The surface this binder covers is mostly helical, with exposed aromatic and aliphatic side chains bordered by charged ones. It belongs to a TFIIS central domain-containing protein from Amniota, and its partner is a 78-residue minibinder.

Target sequence: MRRHLDPEVACLAKEVRTEWKTFFEKHLDRPSIEVRSDPKTESFRKNAQKLLSEALELKMDHLLVENIERETFHLCSRLINGPYRRTVRALVFTLKHRAEIREQVKSGALPVGTFVQTHKK

Starting binder: SPDEEAMNIFIDIMMELALEAVRKGGKITDKMIDKYGKKLDAAAKSDRARALHRRLFKIFLKHRNYPLAHFKAVLDRQ

This is the structural model for those sequences.
């Protein structure tokens, strides 16, 4: 059970929490917090995540879904461009129609980086 | 989001571990690893959160010197 924190300790906890959150997010092989893009970019990225999640039969906030989309975005120079859209389409198609590849991606037998790179369009 | 909630729960439990470690001269014993691993598993609200906690705990244990030194520095400043 967590200790009840008085106001002085609560202030310390806020500083620690902020720094540690950044640290752990970095080491999960994710950027800490991506720079907020314009609303259009965020919408395209959320839609890509939705399509990937449906193909994988996972929730949109599942780490695998987020990792695949993030790898794709980074590979495409962090832009919603032609290559990004084509690559997302290719990944979704493969995940929907190639069950053996879908299971390899879900199990980790096919690493996310390799999967995305081989589908880069 | 559920992942943000899981991260916040993880960090709170790791602060408890860090407080105990400071009291023990900065050491994390095998008993502490078992105790806090069980706390993390019990605090997880889903299988996804539990998996995330276990991965984060491995990262914490691998890189323990940094978060412990930071925590101690913050404590020393009051």

All structures and binding effects described here are computed, not measured.

At the outset, binder helices 1 and 3 lie against the target's W20, F23, F24 and L28, with salt bridges to its E15, R17 and K21. Each candidate changes the binder and is compared with the reference, the best design so far.

## Candidate 1

What does L52R do in helix 3? It is expected to leave affinity about the same, so the starting design remains the reference. Leucine rests against target L28, whereas arginine only grazes it. Small packing gains in helix 1 may offset that loss.

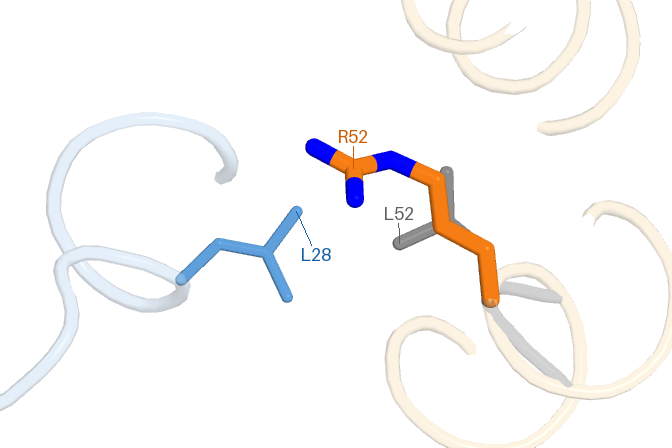
L52R beside target L28, with the old side chain gray, the new one orange and target residues blue. These views use one predicted model apiece and draw its polar contacts as dashes; only those that persist from model to model count as bonds in the text.

## Candidate 2

How does helix 1 take the bulkier I11W? The change is expected to reduce affinity. Isoleucine fits against target R17, W20 and K21, but with tryptophan the binder cannot be placed reliably, leaving the cause uncertain.

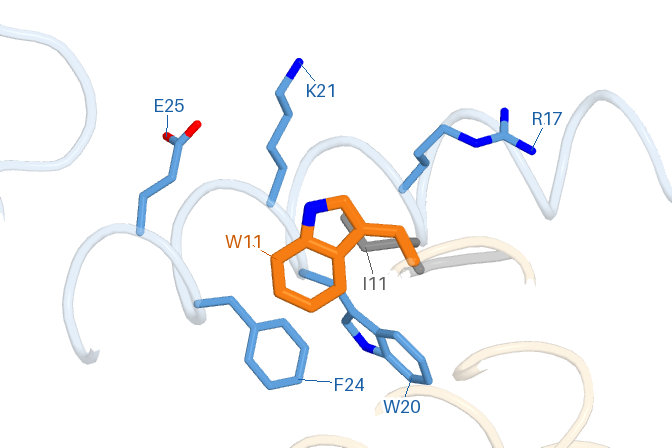
I11W overlaid on the earlier pose, near target R17, W20, K21 and F24.

## Candidate 3

What follows from N8Q/P67W? Reduced affinity is expected. Binder N8 hardly reaches target K21, while P67 sits against target W20 and F23. Tryptophan might crowd those rings, but no dependable pose emerges and neither change is tested alone.

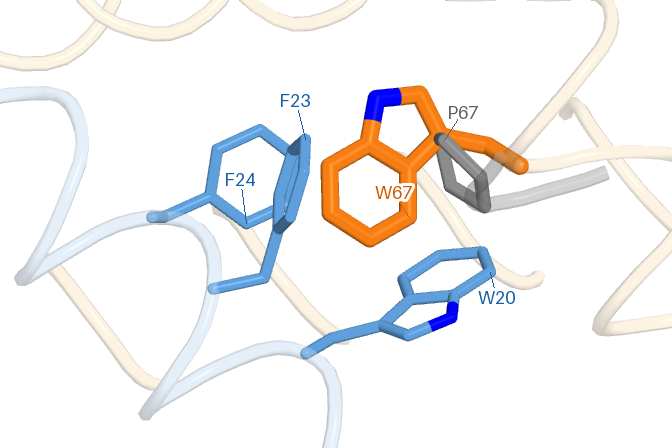
P67W overlaid on the earlier pose, near target W20, F23 and F24.

## Candidate 4

Does R48H/L75I matter to helix 3? Predicted affinity hardly moves, and the pair is set aside. Neither residue at position 48 keeps a target contact. Isoleucine at 75 loses most of leucine's packing against target L12, and the pose shifts, suggesting that this contact is dispensable.

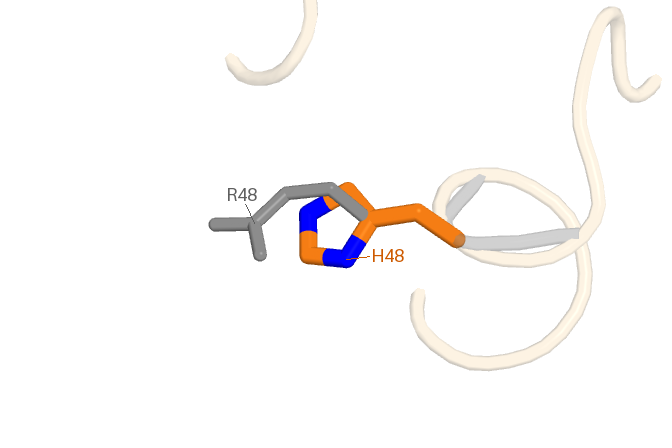
R48H, with no target residue close enough to draw.

## Candidate 5

What about A6V/P67L? This pair is expected to enhance affinity and becomes the reference. Position 6 makes no lasting target contact either way. In a shifted pose, binder L67 keeps proline's contacts with target W20 and F23 and adds F24. Fuller coverage of these rings plausibly helps, though valine may contribute indirectly.

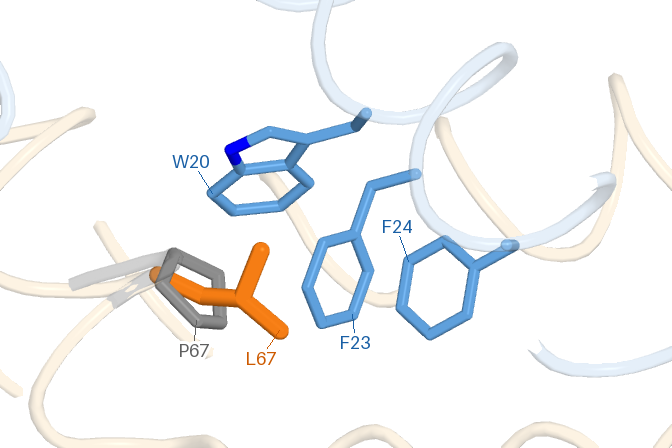
P67L against target W20, F23 and F24.

## Candidate 6

How does I11W fare on this new reference? It is again expected to reduce affinity. Isoleucine's packing against target R17, W20 and K21 gives way to an uncertain pose, so the contacts offer no explanation.

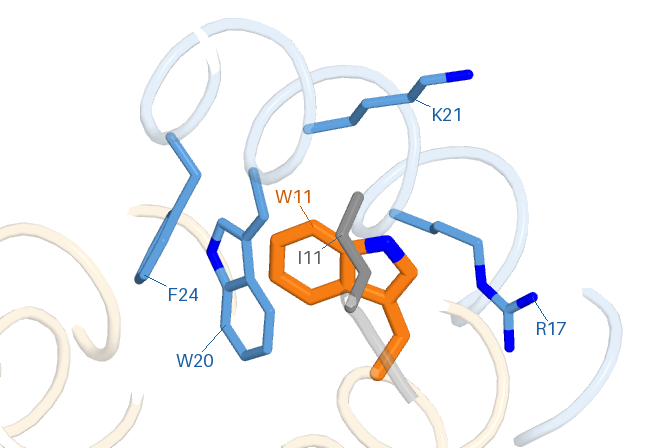
I11W near target R17, W20, K21 and F24.

## Candidate 7

What happens with R55W/A69G in helix 3? Predicted affinity falls. Binder R55 lies along target L28, while tryptophan merely brushes target H27. Glycine also loosens alanine's contact with target S107, but the two effects cannot be separated here.

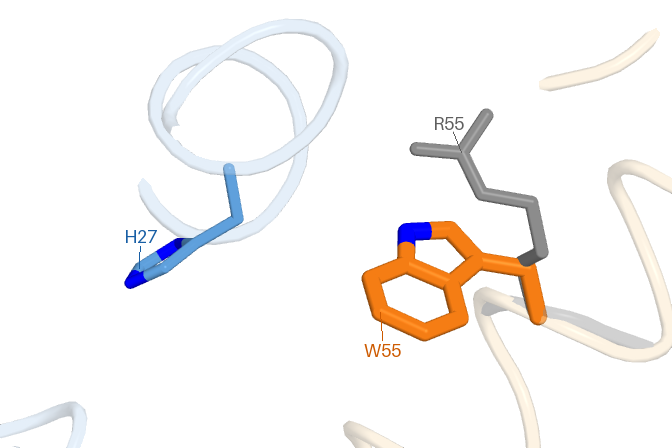
R55W beside target H27.

## Candidate 8

How does helix 1 respond to I11D/M15L? A large reduction in affinity is expected, with no reliable pose. Binder I11 and M15 both cover target W20. Burying aspartate's charge there could be costly despite nearby target R17 and K21, although leucine may share the blame.

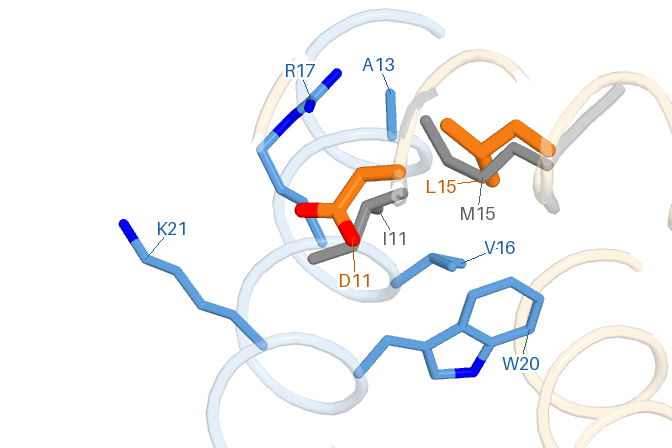
I11D/M15L overlaid on the earlier pose, near target V16, R17, W20 and K21.

## Candidate 9

Where does Y66K/A73S lead? Affinity is expected to stay similar, and the reference stands. Tyrosine's hydrogen bond to target E19 and packing against F23 and V112 give way to a lysine salt bridge with target E66 as the pose shifts. Serine loses alanine's contact with target A109. The new charge pair may compensate.

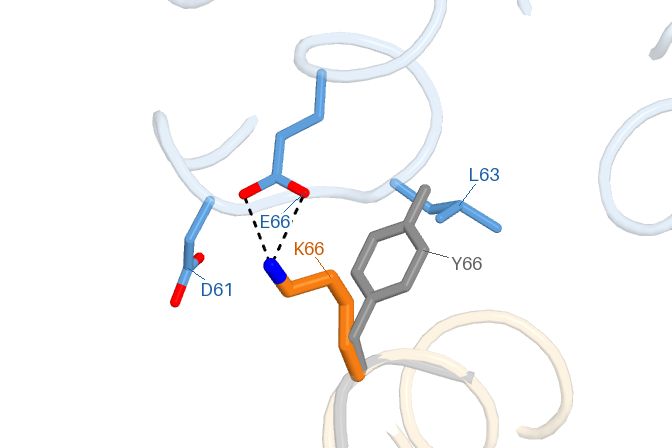
Y66K near target D61, L63 and E66.

## Candidate 10

What is the effect of F60N in helix 3? It is expected to reduce affinity sharply. Phenylalanine meets target W20 and F24, and small, polar asparagine probably cannot replace that ring packing. Its own pose is unresolved.

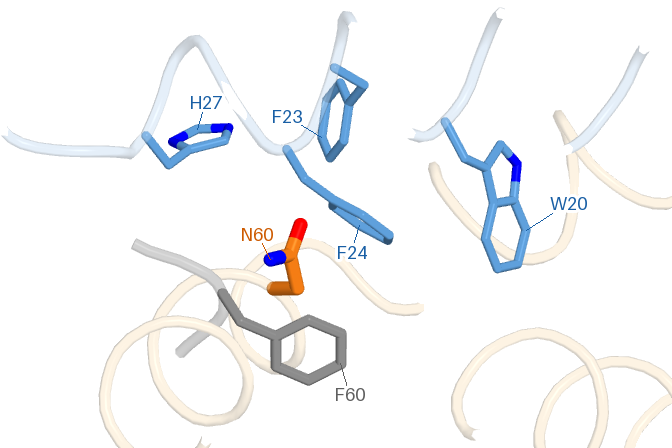
F60N near target W20, F23, F24 and H27.

## Candidate 11

What if two earlier changes meet as L52R/A69G? Together they are expected to enhance affinity, and both carry forward. Arginine trades leucine's packing against target L28 for a hydrogen bond to the target's H27 backbone. Glycine only skims target S107 and G108, perhaps letting the helix settle differently. Neither change brought a gain in its earlier setting, so the benefit may depend on context.

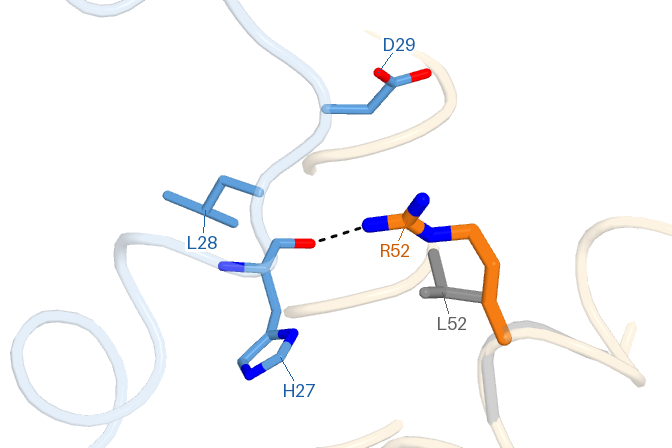
L52R near target H27, L28 and D29.

## Candidate 12

With those changes in place, what does I11W do? It is expected to enhance affinity greatly, making this the reference. Tryptophan keeps isoleucine's contacts with target R17, W20 and K21 and also reaches F24. Elsewhere, binder A18 meets target W20, and binder H70 hydrogen-bonds to the target's G108 backbone. Only L52R/A69G separates this design from candidate 6, so that pair apparently lets the large ring fit.

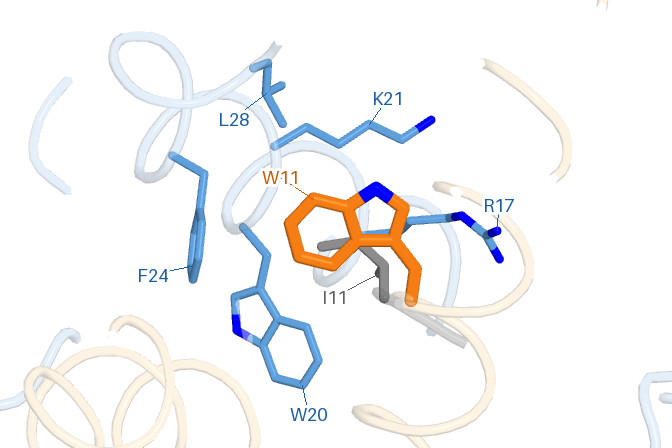
I11W among target R17, W20, K21 and F24.

## Candidate 13

How does R52T/H63M compare? Expected affinity drops steeply. In the reference, binder R52 now forms a salt bridge with target D29, which threonine loses. Methionine keeps histidine's packing and adds target L64, but forfeits a hydrogen bond to the target's L63 backbone. Either polar loss could matter.

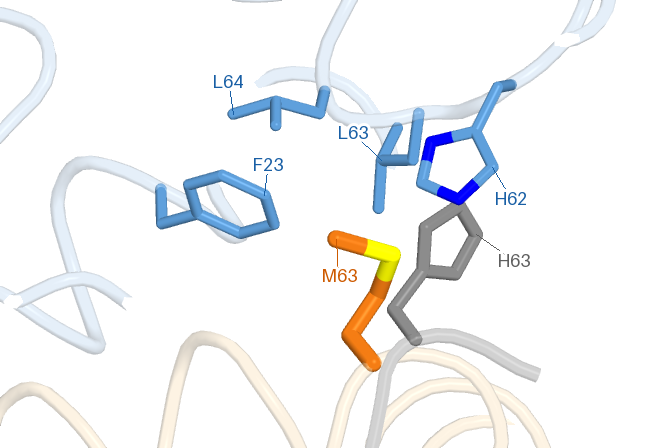
H63M near target F23, H62, L63 and L64.

## Candidate 14

What comes of restoring two starting residues with W11I/R52L? This is expected to reduce affinity greatly. Isoleucine still reaches target R17, W20 and F24 but not K21, and leucine cannot pair with target D29. Lost bulk and lost charge may both contribute.

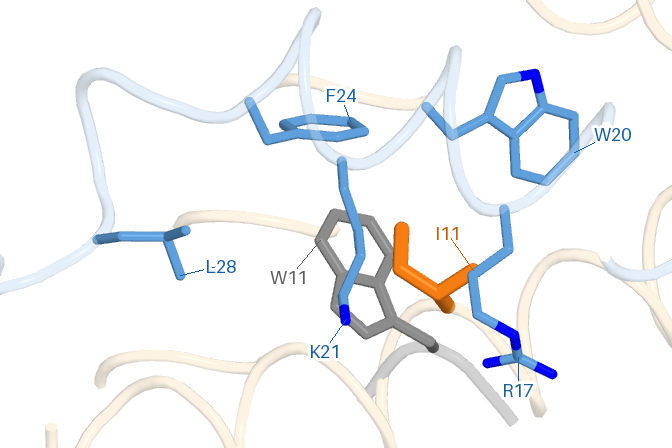
W11I among target R17, W20, K21 and F24.

## Candidate 15

Does L67N suit helix 3? Much weaker binding is predicted. Asparagine retains the backbone hydrogen bond to target W20 and contacts with W20 and F24, but loses F23. An amide is probably a poorer partner than leucine for these rings.

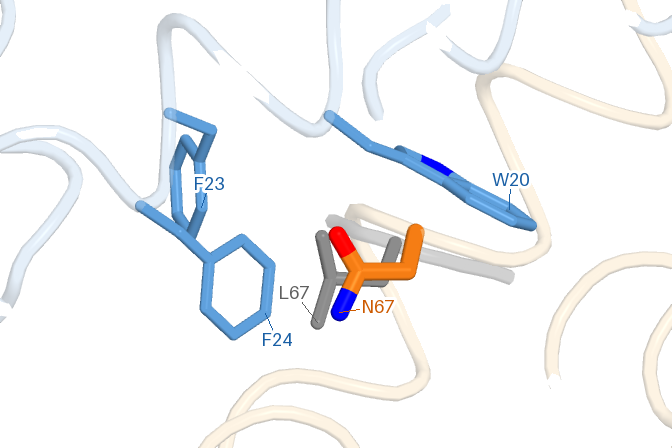
L67N against target W20, F23 and F24.

## Candidate 16

What does D12W/M14L bring to helix 1? The pair is expected to reduce affinity substantially. Position 12 exchanges a salt bridge with target R17 for packing against target M1, while position 14 still touches target W20. The lost charge pair is the likelier cause, though it is not isolated.

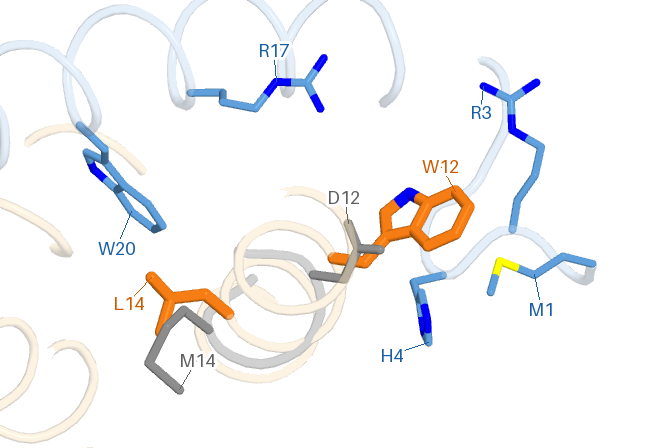
D12W/M14L near target M1, R17 and W20.

## Candidate 17

And G69Q/Q78S? A steep fall in affinity is expected. Binder G69 lies beside target S107 and G108, and the terminal Q78 rests on target L12. The new pose is too uncertain to show which change matters.

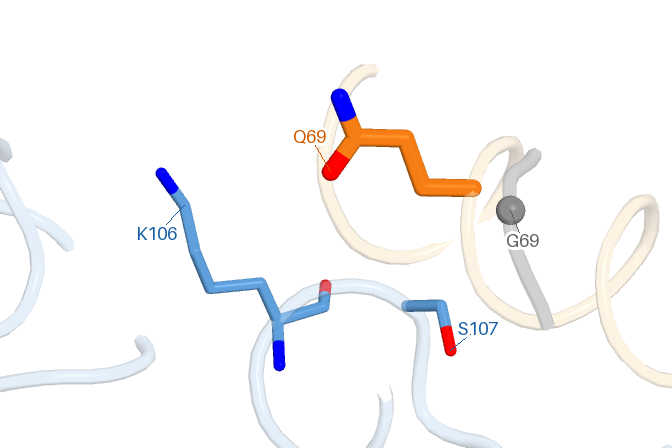
G69Q near target K106 and S107.

## Candidate 18

What does G69Q do alone? It too is expected to reduce affinity greatly, so the previous loss does not require Q78S. No trustworthy pose emerges, but glutamine may be too large for a spot that accommodates glycine or, earlier, alanine.

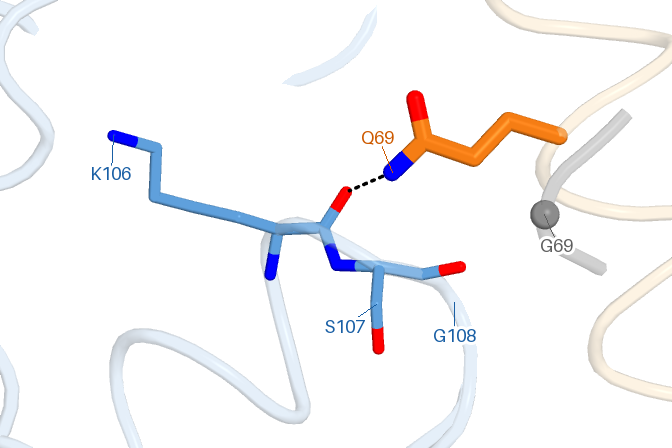
G69Q near target K106, S107 and G108.

## The resulting design

Candidate 12 is the best overall. It carries A6V/I11W/L52R/P67L/G at position 69 in place of alanine, and is expected to bind far more strongly than the start.

Final binder: SPDEEVMNIFWDIMMELALEAVRKGGKITDKMIDKYGKKLDAAAKSDRARARHRRLFKIFLKHRNYLLGHFKAVLDRQ

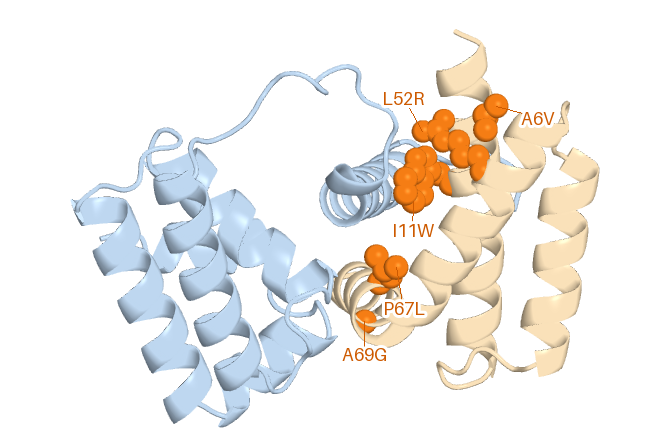
The final complex, with the target pale blue, the binder pale orange and side chains changed from the start as orange spheres.

The predictions favor a hydrophobic cover over target W20, F23 and F24, supplied by an aromatic ring at binder position 60, leucine at 67 and tryptophan at 11. That tryptophan is favored only once L52R/A69G is present, so a rejected change can deserve another look when the rest of the interface changes.

Around this core, they favor keeping polar partners: binder D12 for target R17, binder R52 for target D29, and binder H63 for the target's L63 backbone, though that evidence comes from paired changes. Binder positions 48, 66, 73 and 75 appear more tolerant. The predictions favor a very small residue at 69, and argue against small polar or charged side chains at 11, 60 and 67, or trading the surrounding salt bridges for hydrophobic bulk.